# Shaping a nanobody against a DUF3553 domain-containing protein

The target, a DUF3553 domain-containing protein from Crateriforma: MNSHVAPRHFSVGDRLVDPERPKWGTGVVVRDSSAARSPTVGQRLDVEWEHRGLTTVLTATRNLKPLDA

The starting binder, a 122-residue nanobody: QVQLVESGGGSVQAGGSLRLSCAASGSISSFALMGWYRQAPGKQRELVAAILSNGNTYYADFVKGRFTISRDNAKNTVYLQMNSLKPEDTAVYYCKAEREGWGSDLGYYEYWGQGTQVTVSS

The site on the target includes a strand running from Leu54 to Leu58, followed by helical Ala60 and Thr61, and a loop carrying Ser38, Thr40 and Val41. Trp24 offers an aromatic surface, while Arg37, Arg44, Arg52 and Arg62 bring positive charge.

Every structure and binding outcome here is computed, and none is measured. Residues are numbered sequentially along each chain, not by an antibody scheme. All changes are in the binder, and each trial is built on and compared with the best design so far.

## The binder's CDR2 and CDR3 loops

Trial 1 pairs Arg99Lys with Trp102Leu in CDR3. The starting design has no reliable placement on the target, so we cannot say what its residues touch. Do these changes compromise binding?

Result: Yes, predicted binding is weaker. The placement stays uncertain, and neither change can be blamed separately.

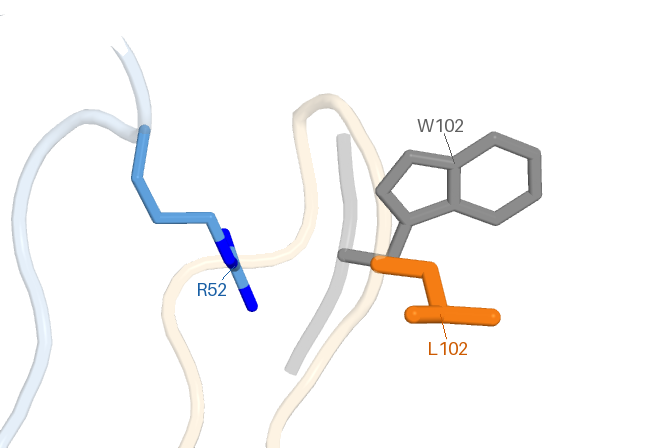
Trp102Leu near target Arg52, with the old binder overlaid on the new pose, the old side chain gray, the new one orange and the target blue. Here and below, any dashes link polar atoms that lie close in one sampled model; the text goes by what most predictions agree on, which may be fewer bonds.

Trial 2, Gly107Pro, replaces a flexible CDR3 residue with a rigid one. Would you keep it or drop it?

Result: Drop it; predicted binding suffers. Proline alone does not settle the binder onto the target.

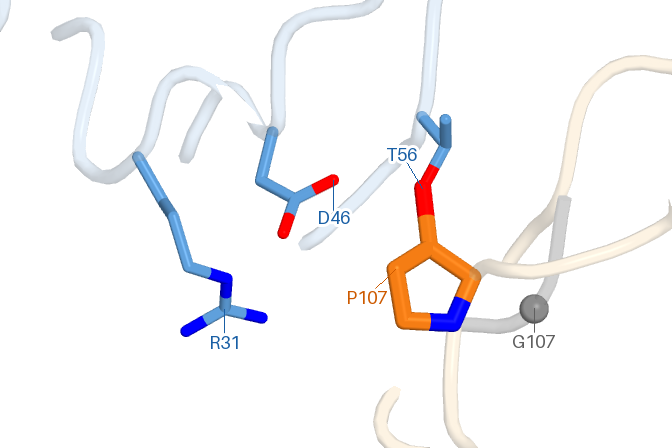
Gly107Pro with target Arg31, Asp46 and Thr56.

Trial 3, Tyr58Trp, enlarges an aromatic side chain in CDR2. Does it strengthen the binder's hold?

Result: No, modelled binding weakens, with no trustworthy contacts to explain why.

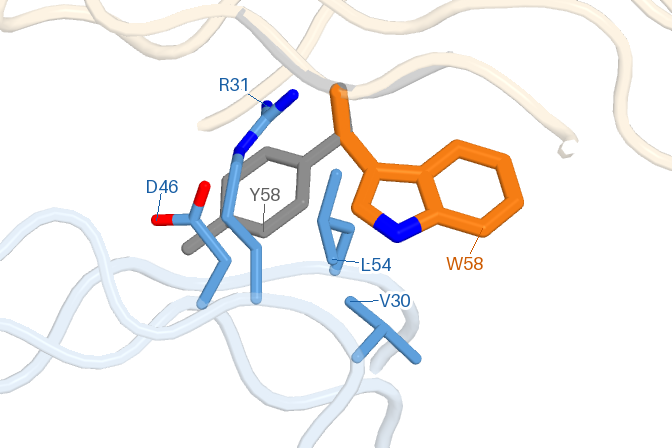
Tyr58Trp with target Val30, Arg31, Asp46 and Leu54.

Trial 4, Tyr58Val, puts a small, branched side chain there instead. What happens to predicted affinity?

Result: Predicted affinity falls. Neither a larger nor a smaller hydrophobic residue gives a definite docking.

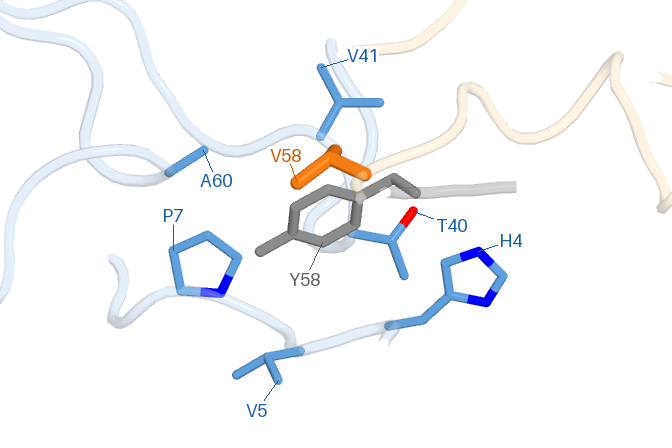
Tyr58Val with target Val5, Thr40, Val41 and Ala60.

Trial 5, Glu100Ala, removes a negative charge from CDR3. Does the binder bind better?

Result: No, it is predicted to bind worse. An acid may suit this arginine-rich site, though the model is too uncertain to show a partner.

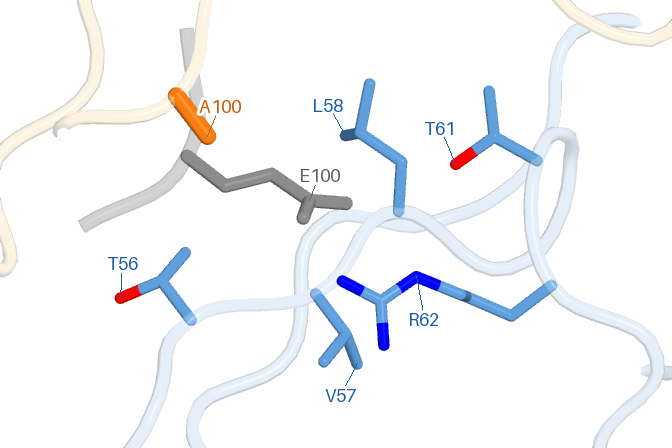
Glu100Ala with target Leu58, Thr61 and Arg62.

Trial 6, Glu98Gln, neutralizes another CDR3 acid while preserving its size. Stronger or weaker?

Result: Weaker, by prediction. Charge may matter here too, but the placement remains unresolved.

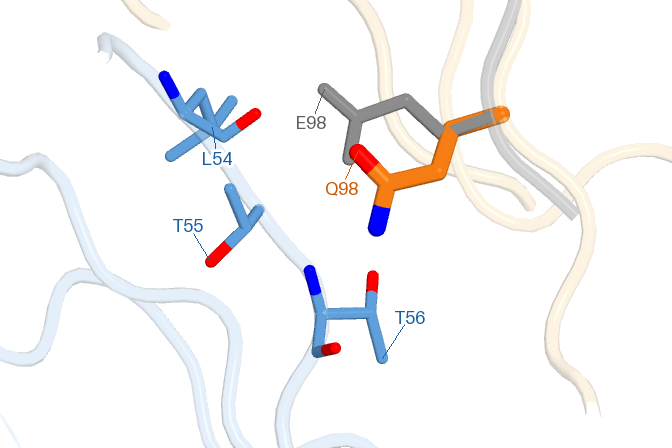
Glu98Gln with target Leu54, Thr55 and Thr56.

Trial 7, Tyr58Gln, exchanges the CDR2 ring for a neutral, polar amide. Does it compromise binding?

Result: Yes, computed binding drops, again without a dependable structure to interpret.

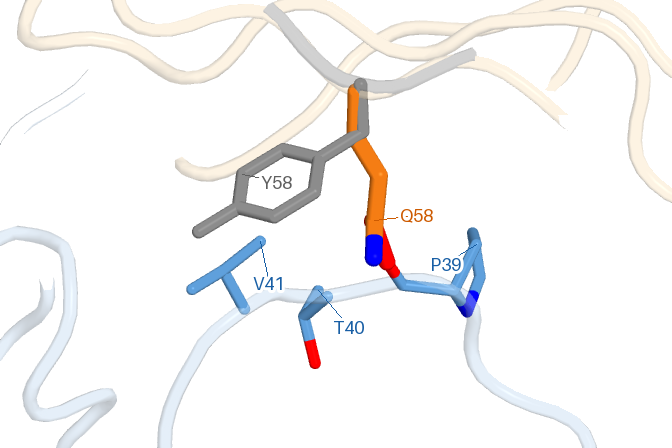
Tyr58Gln with target Pro39, Thr40 and Val41.

Trial 8, Glu110Asp, shortens a CDR3 acid but retains its charge. Keep it or drop it?

Result: Either way; predicted binding hardly shifts. The docking is still uncertain, and Glu110 stays.

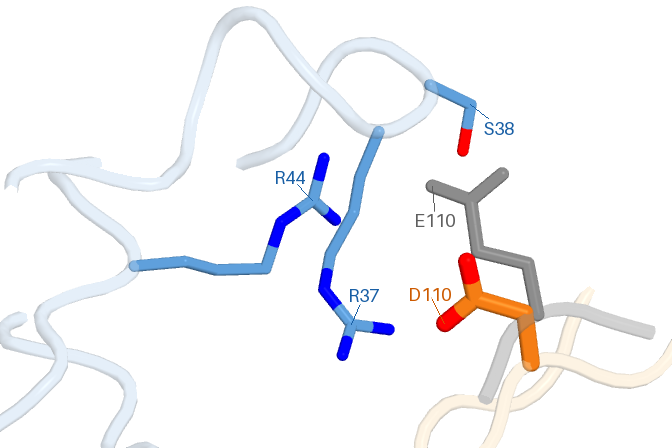
Glu110Asp with target Arg37, Ser38 and Arg44.

Trial 9, Tyr108Asp, trades a CDR3 ring for a short acid. Does it strengthen the hold?

Result: No, predicted binding gets weaker and no clear placement emerges. Extra negative charge is apparently no automatic benefit. The starting sequence remains the best design so far.

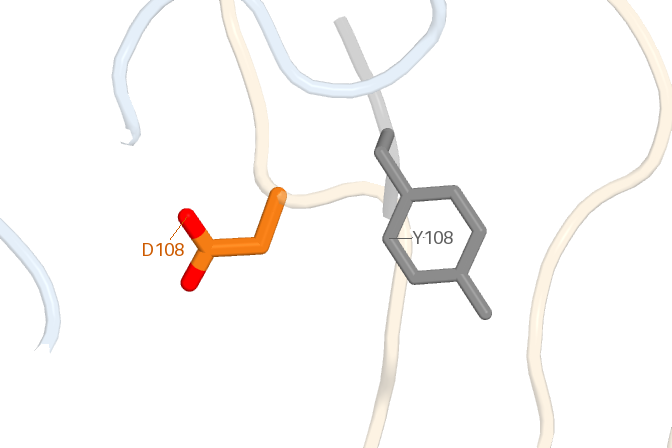
Tyr108Asp, with no target residue near enough to draw.

Trial 10 combines Leu106Asn, a swap from hydrophobic to polar, with Gly107Pro. Does this pair make the binder bind better?

Result: Yes, predicted binding rises greatly, and both changes are carried forward. The binder now adopts a well-defined position, yet neither new residue touches the target consistently, so the effect may come through the shape of CDR3. Since Gly107Pro alone does worse, Leu106Asn matters, but we cannot tell whether it needs the proline.

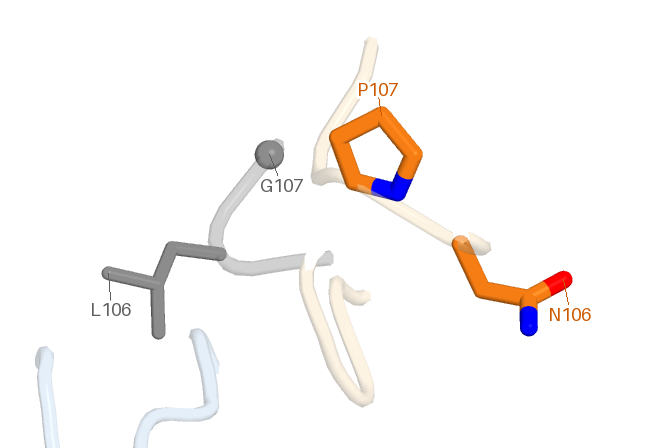
Leu106Asn and Gly107Pro, with no target residue near enough to draw.

## The aromatic side chains of CDR3

Trial 11 is Trp102Gly. In the best design so far, Trp102 rests against target Trp24 and Arg62, and its backbone hydrogen-bonds to target Arg52. Without the side chain, is binding stronger or weaker?

Result: Weaker, in the prediction. Gly102 only grazes target Leu54, Thr55 and Thr56, and the bond to Arg52 is gone. Binder Glu100 gains contact with target Leu58, while binder Tyr108 loses its packing against target Arg44. Glycine may leave the loop too loose to hold its position.

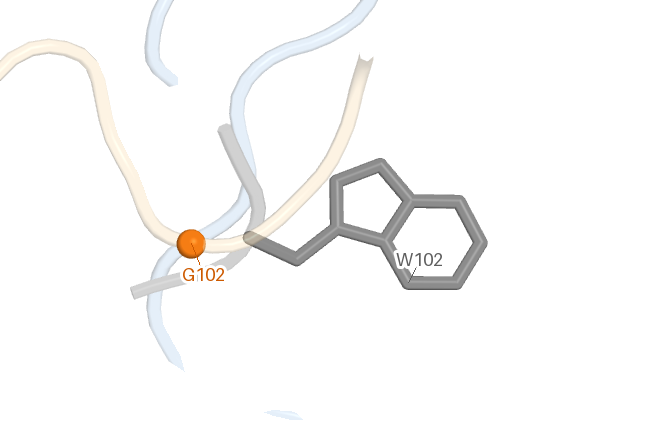
Trp102Gly, with the old binder overlaid on the new pose and no target residue near enough to draw.

Trial 12, Tyr108Phe, removes just a hydroxyl. Tyr108 lies against target Arg37, Arg44 and Thr56 and hydrogen-bonds to Arg44. Does this change compromise binding?

Result: Yes, predicted binding is far worse, and the binder no longer docks reliably. The hydroxyl's bond to Arg44 probably helps anchor the loop.

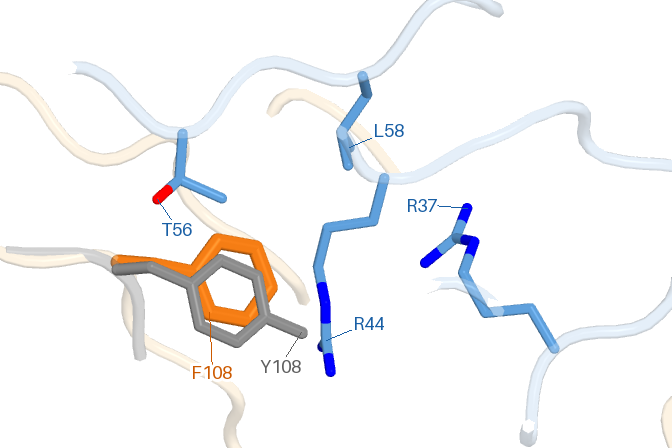
Tyr108Phe with target Arg37, Arg44, Thr56 and Leu58.

## CDR2 beside target Val41 and Ala60

Trial 13, Leu52Tyr, puts a ring where leucine contacts target Ala60 and Thr61. Would you keep it or drop it?

Result: Either way; predicted binding is about the same, so Leu52 stays. Tyr52 retains both contacts and reaches target Val41, and binder Ser53 gains a hydrogen bond to Thr61. However, binder Leu33 leaves Val41, and binder Glu98 and Glu100 lose hydrogen bonds to target Thr40 and Thr61, respectively. Gains and losses seem to cancel.

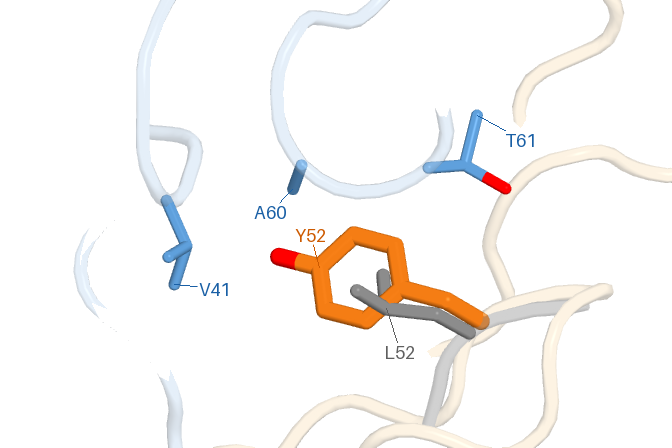
Leu52Tyr with target Val41, Ala60 and Thr61.

Trial 14, Tyr58Arg, introduces a long, positive side chain. Tyr58 touches target Val41 and hydrogen-bonds to the backbone of target Val5. Does the change strengthen the hold?

Result: Yes, predicted binding is much stronger, and Arg58 is carried forward. The arginine itself only brushes target Thr40 and Ala60, but binder framework residue Leu47 now meets target Ser38 and Thr40. Binder Tyr37 loses its packing and hydrogen bond with target Pro39, and binder Lys96 loses a bond to Ser38 and sits near the like-charged target Arg37.

These contacts do not readily explain so large a gain, though the binder may sit better against this target loop. Tryptophan, valine and glutamine do worse here in the starting design, so we cannot assume that removing tyrosine is enough.

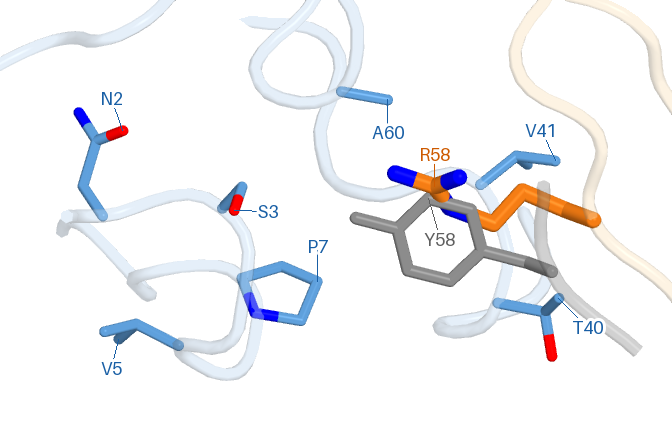
Tyr58Arg with target Val5, Thr40, Val41 and Ala60.

## Around the target's arginines and Thr61

Trial 15 applies Tyr108Phe to the design carrying Arg58. Here Tyr108 lies against target Arg44 and Thr56 and still hydrogen-bonds to Arg44. How does predicted affinity respond?

Result: Predicted affinity falls. Phe108 keeps the packing, but the hydrogen bond disappears, as does the salt bridge from binder Glu110 to Arg44. Binder Ala32 gains contact with target Leu58, and binder Gly103 a backbone bond with target Leu54, without making up the loss. Both trials of this change suggest that the hydroxyl helps secure Arg44.

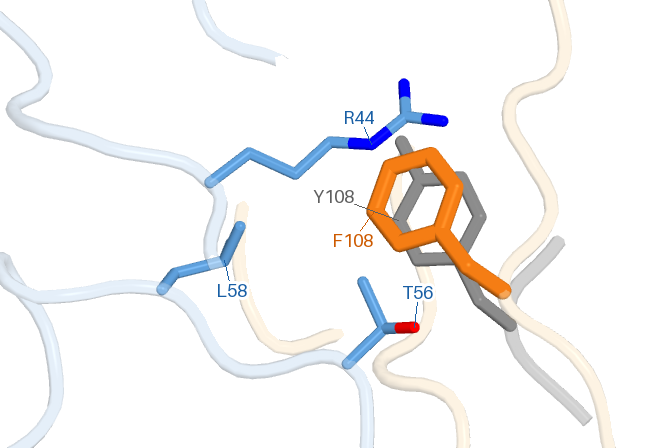
Tyr108Phe with target Arg44, Thr56 and Leu58.

Trial 16, Leu52Phe, places a purely hydrophobic ring where leucine touches target Ala60 and Thr61. Stronger or weaker?

Result: Much weaker, as modelled. Phe52 keeps both local contacts, but binder Glu100 loses packing against target Arg62, and binder Trp102 against target Arg21 and Arg62. The ring may shift the binder at CDR3's expense. Size alone is a doubtful explanation, because tyrosine is tolerated here, although in a design without Arg58.

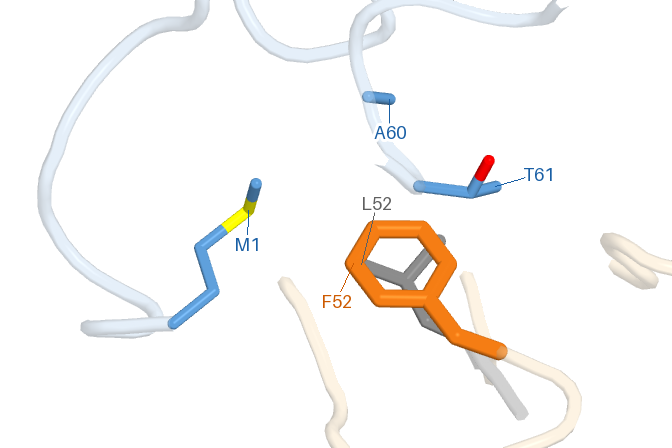
Leu52Phe with target Met1, Ala60 and Thr61.

Trial 17 is Glu98Ala. Glu98 forms a salt bridge with target Arg37 and leans on target Leu58. Does alanine compromise binding?

Result: Yes, predicted binding falls sharply, and the placement becomes unreliable. Together with the earlier glutamine result, this suggests that the negative charge itself matters.

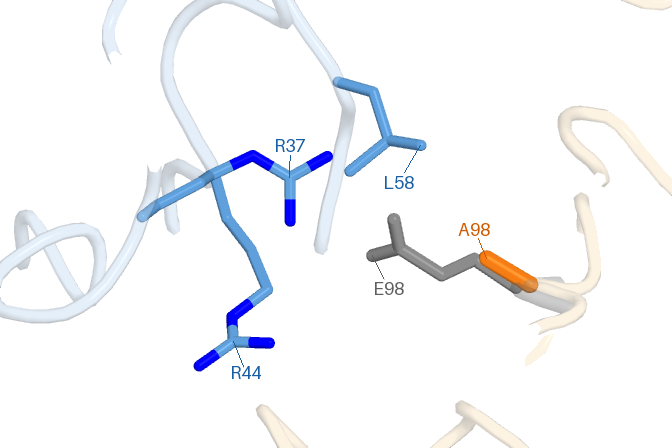
Glu98Ala, overlaid on the earlier design's pose, with target Arg37, Arg44 and Leu58.

Trial 18 makes Trp102Leu on its own. Trp102 contacts target Arg21, Trp24 and Arg62, with its backbone bonded to target Arg52. Does leucine make the binder bind better?

Result: Yes, predicted binding goes up, and Leu102 is kept. The backbone bond to Arg52 survives while the ring's packing is lost, so contacts alone do not explain the gain. Leucine may restrain the loop better than glycine while fitting more easily than tryptophan. Its poorer showing in trial 1 involves both Arg99Lys and a different background.

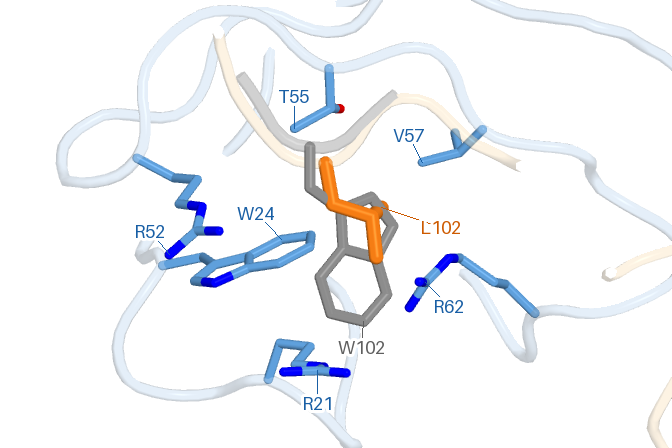
Trp102Leu with target Arg21, Trp24, Arg52 and Arg62.

## The whole interface

The best design overall carries Tyr58Arg, Trp102Leu, Leu106Asn and Gly107Pro. It is predicted to bind far better than the start, through a confidently modelled interface.

Its sequence: QVQLVESGGGSVQAGGSLRLSCAASGSISSFALMGWYRQAPGKQRELVAAILSNGNTRYADFVKGRFTISRDNAKNTVYLQMNSLKPEDTAVYYCKAEREGLGSDNPYYEYWGQGTQVTVSS

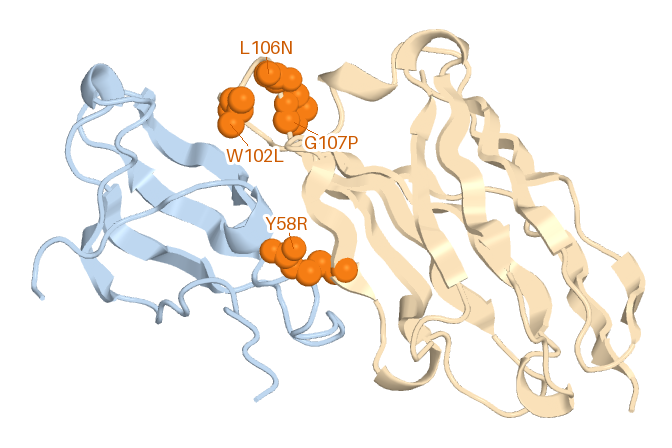
The final complex, with the target pale blue, the binder pale orange and side chains that differ from the start as orange spheres.

What does this target want from a binder? The predictions favor a CDR3 with acids placed to meet its arginines: binder Glu98 with target Arg37, Glu100 with Arg62, and Glu110 with Arg44. Glu100 also hydrogen-bonds to target Thr61 and the backbone of target Leu58. Binder position 108 favors tyrosine, whose ring covers target Arg44 and Thr56 while its hydroxyl bonds to Arg44. The backbones of binder Gly101 and Leu102 add bonds to target Thr56 and Arg52, respectively, and Asn106 with Pro107 appears to support the loop indirectly.

Beside this polar network, the models favor moderate hydrophobic side chains: binder Leu33 and Leu47 around target Val41, and binder Leu52 against target Ala60 and Thr61. At binder position 58 they favor arginine, which rests on target Thr40 in the final model.

The predictions argue against neutralizing binder Glu98 or Glu100, replacing Tyr108 with phenylalanine or aspartate, cutting position 102 down to glycine, or putting phenylalanine at position 52.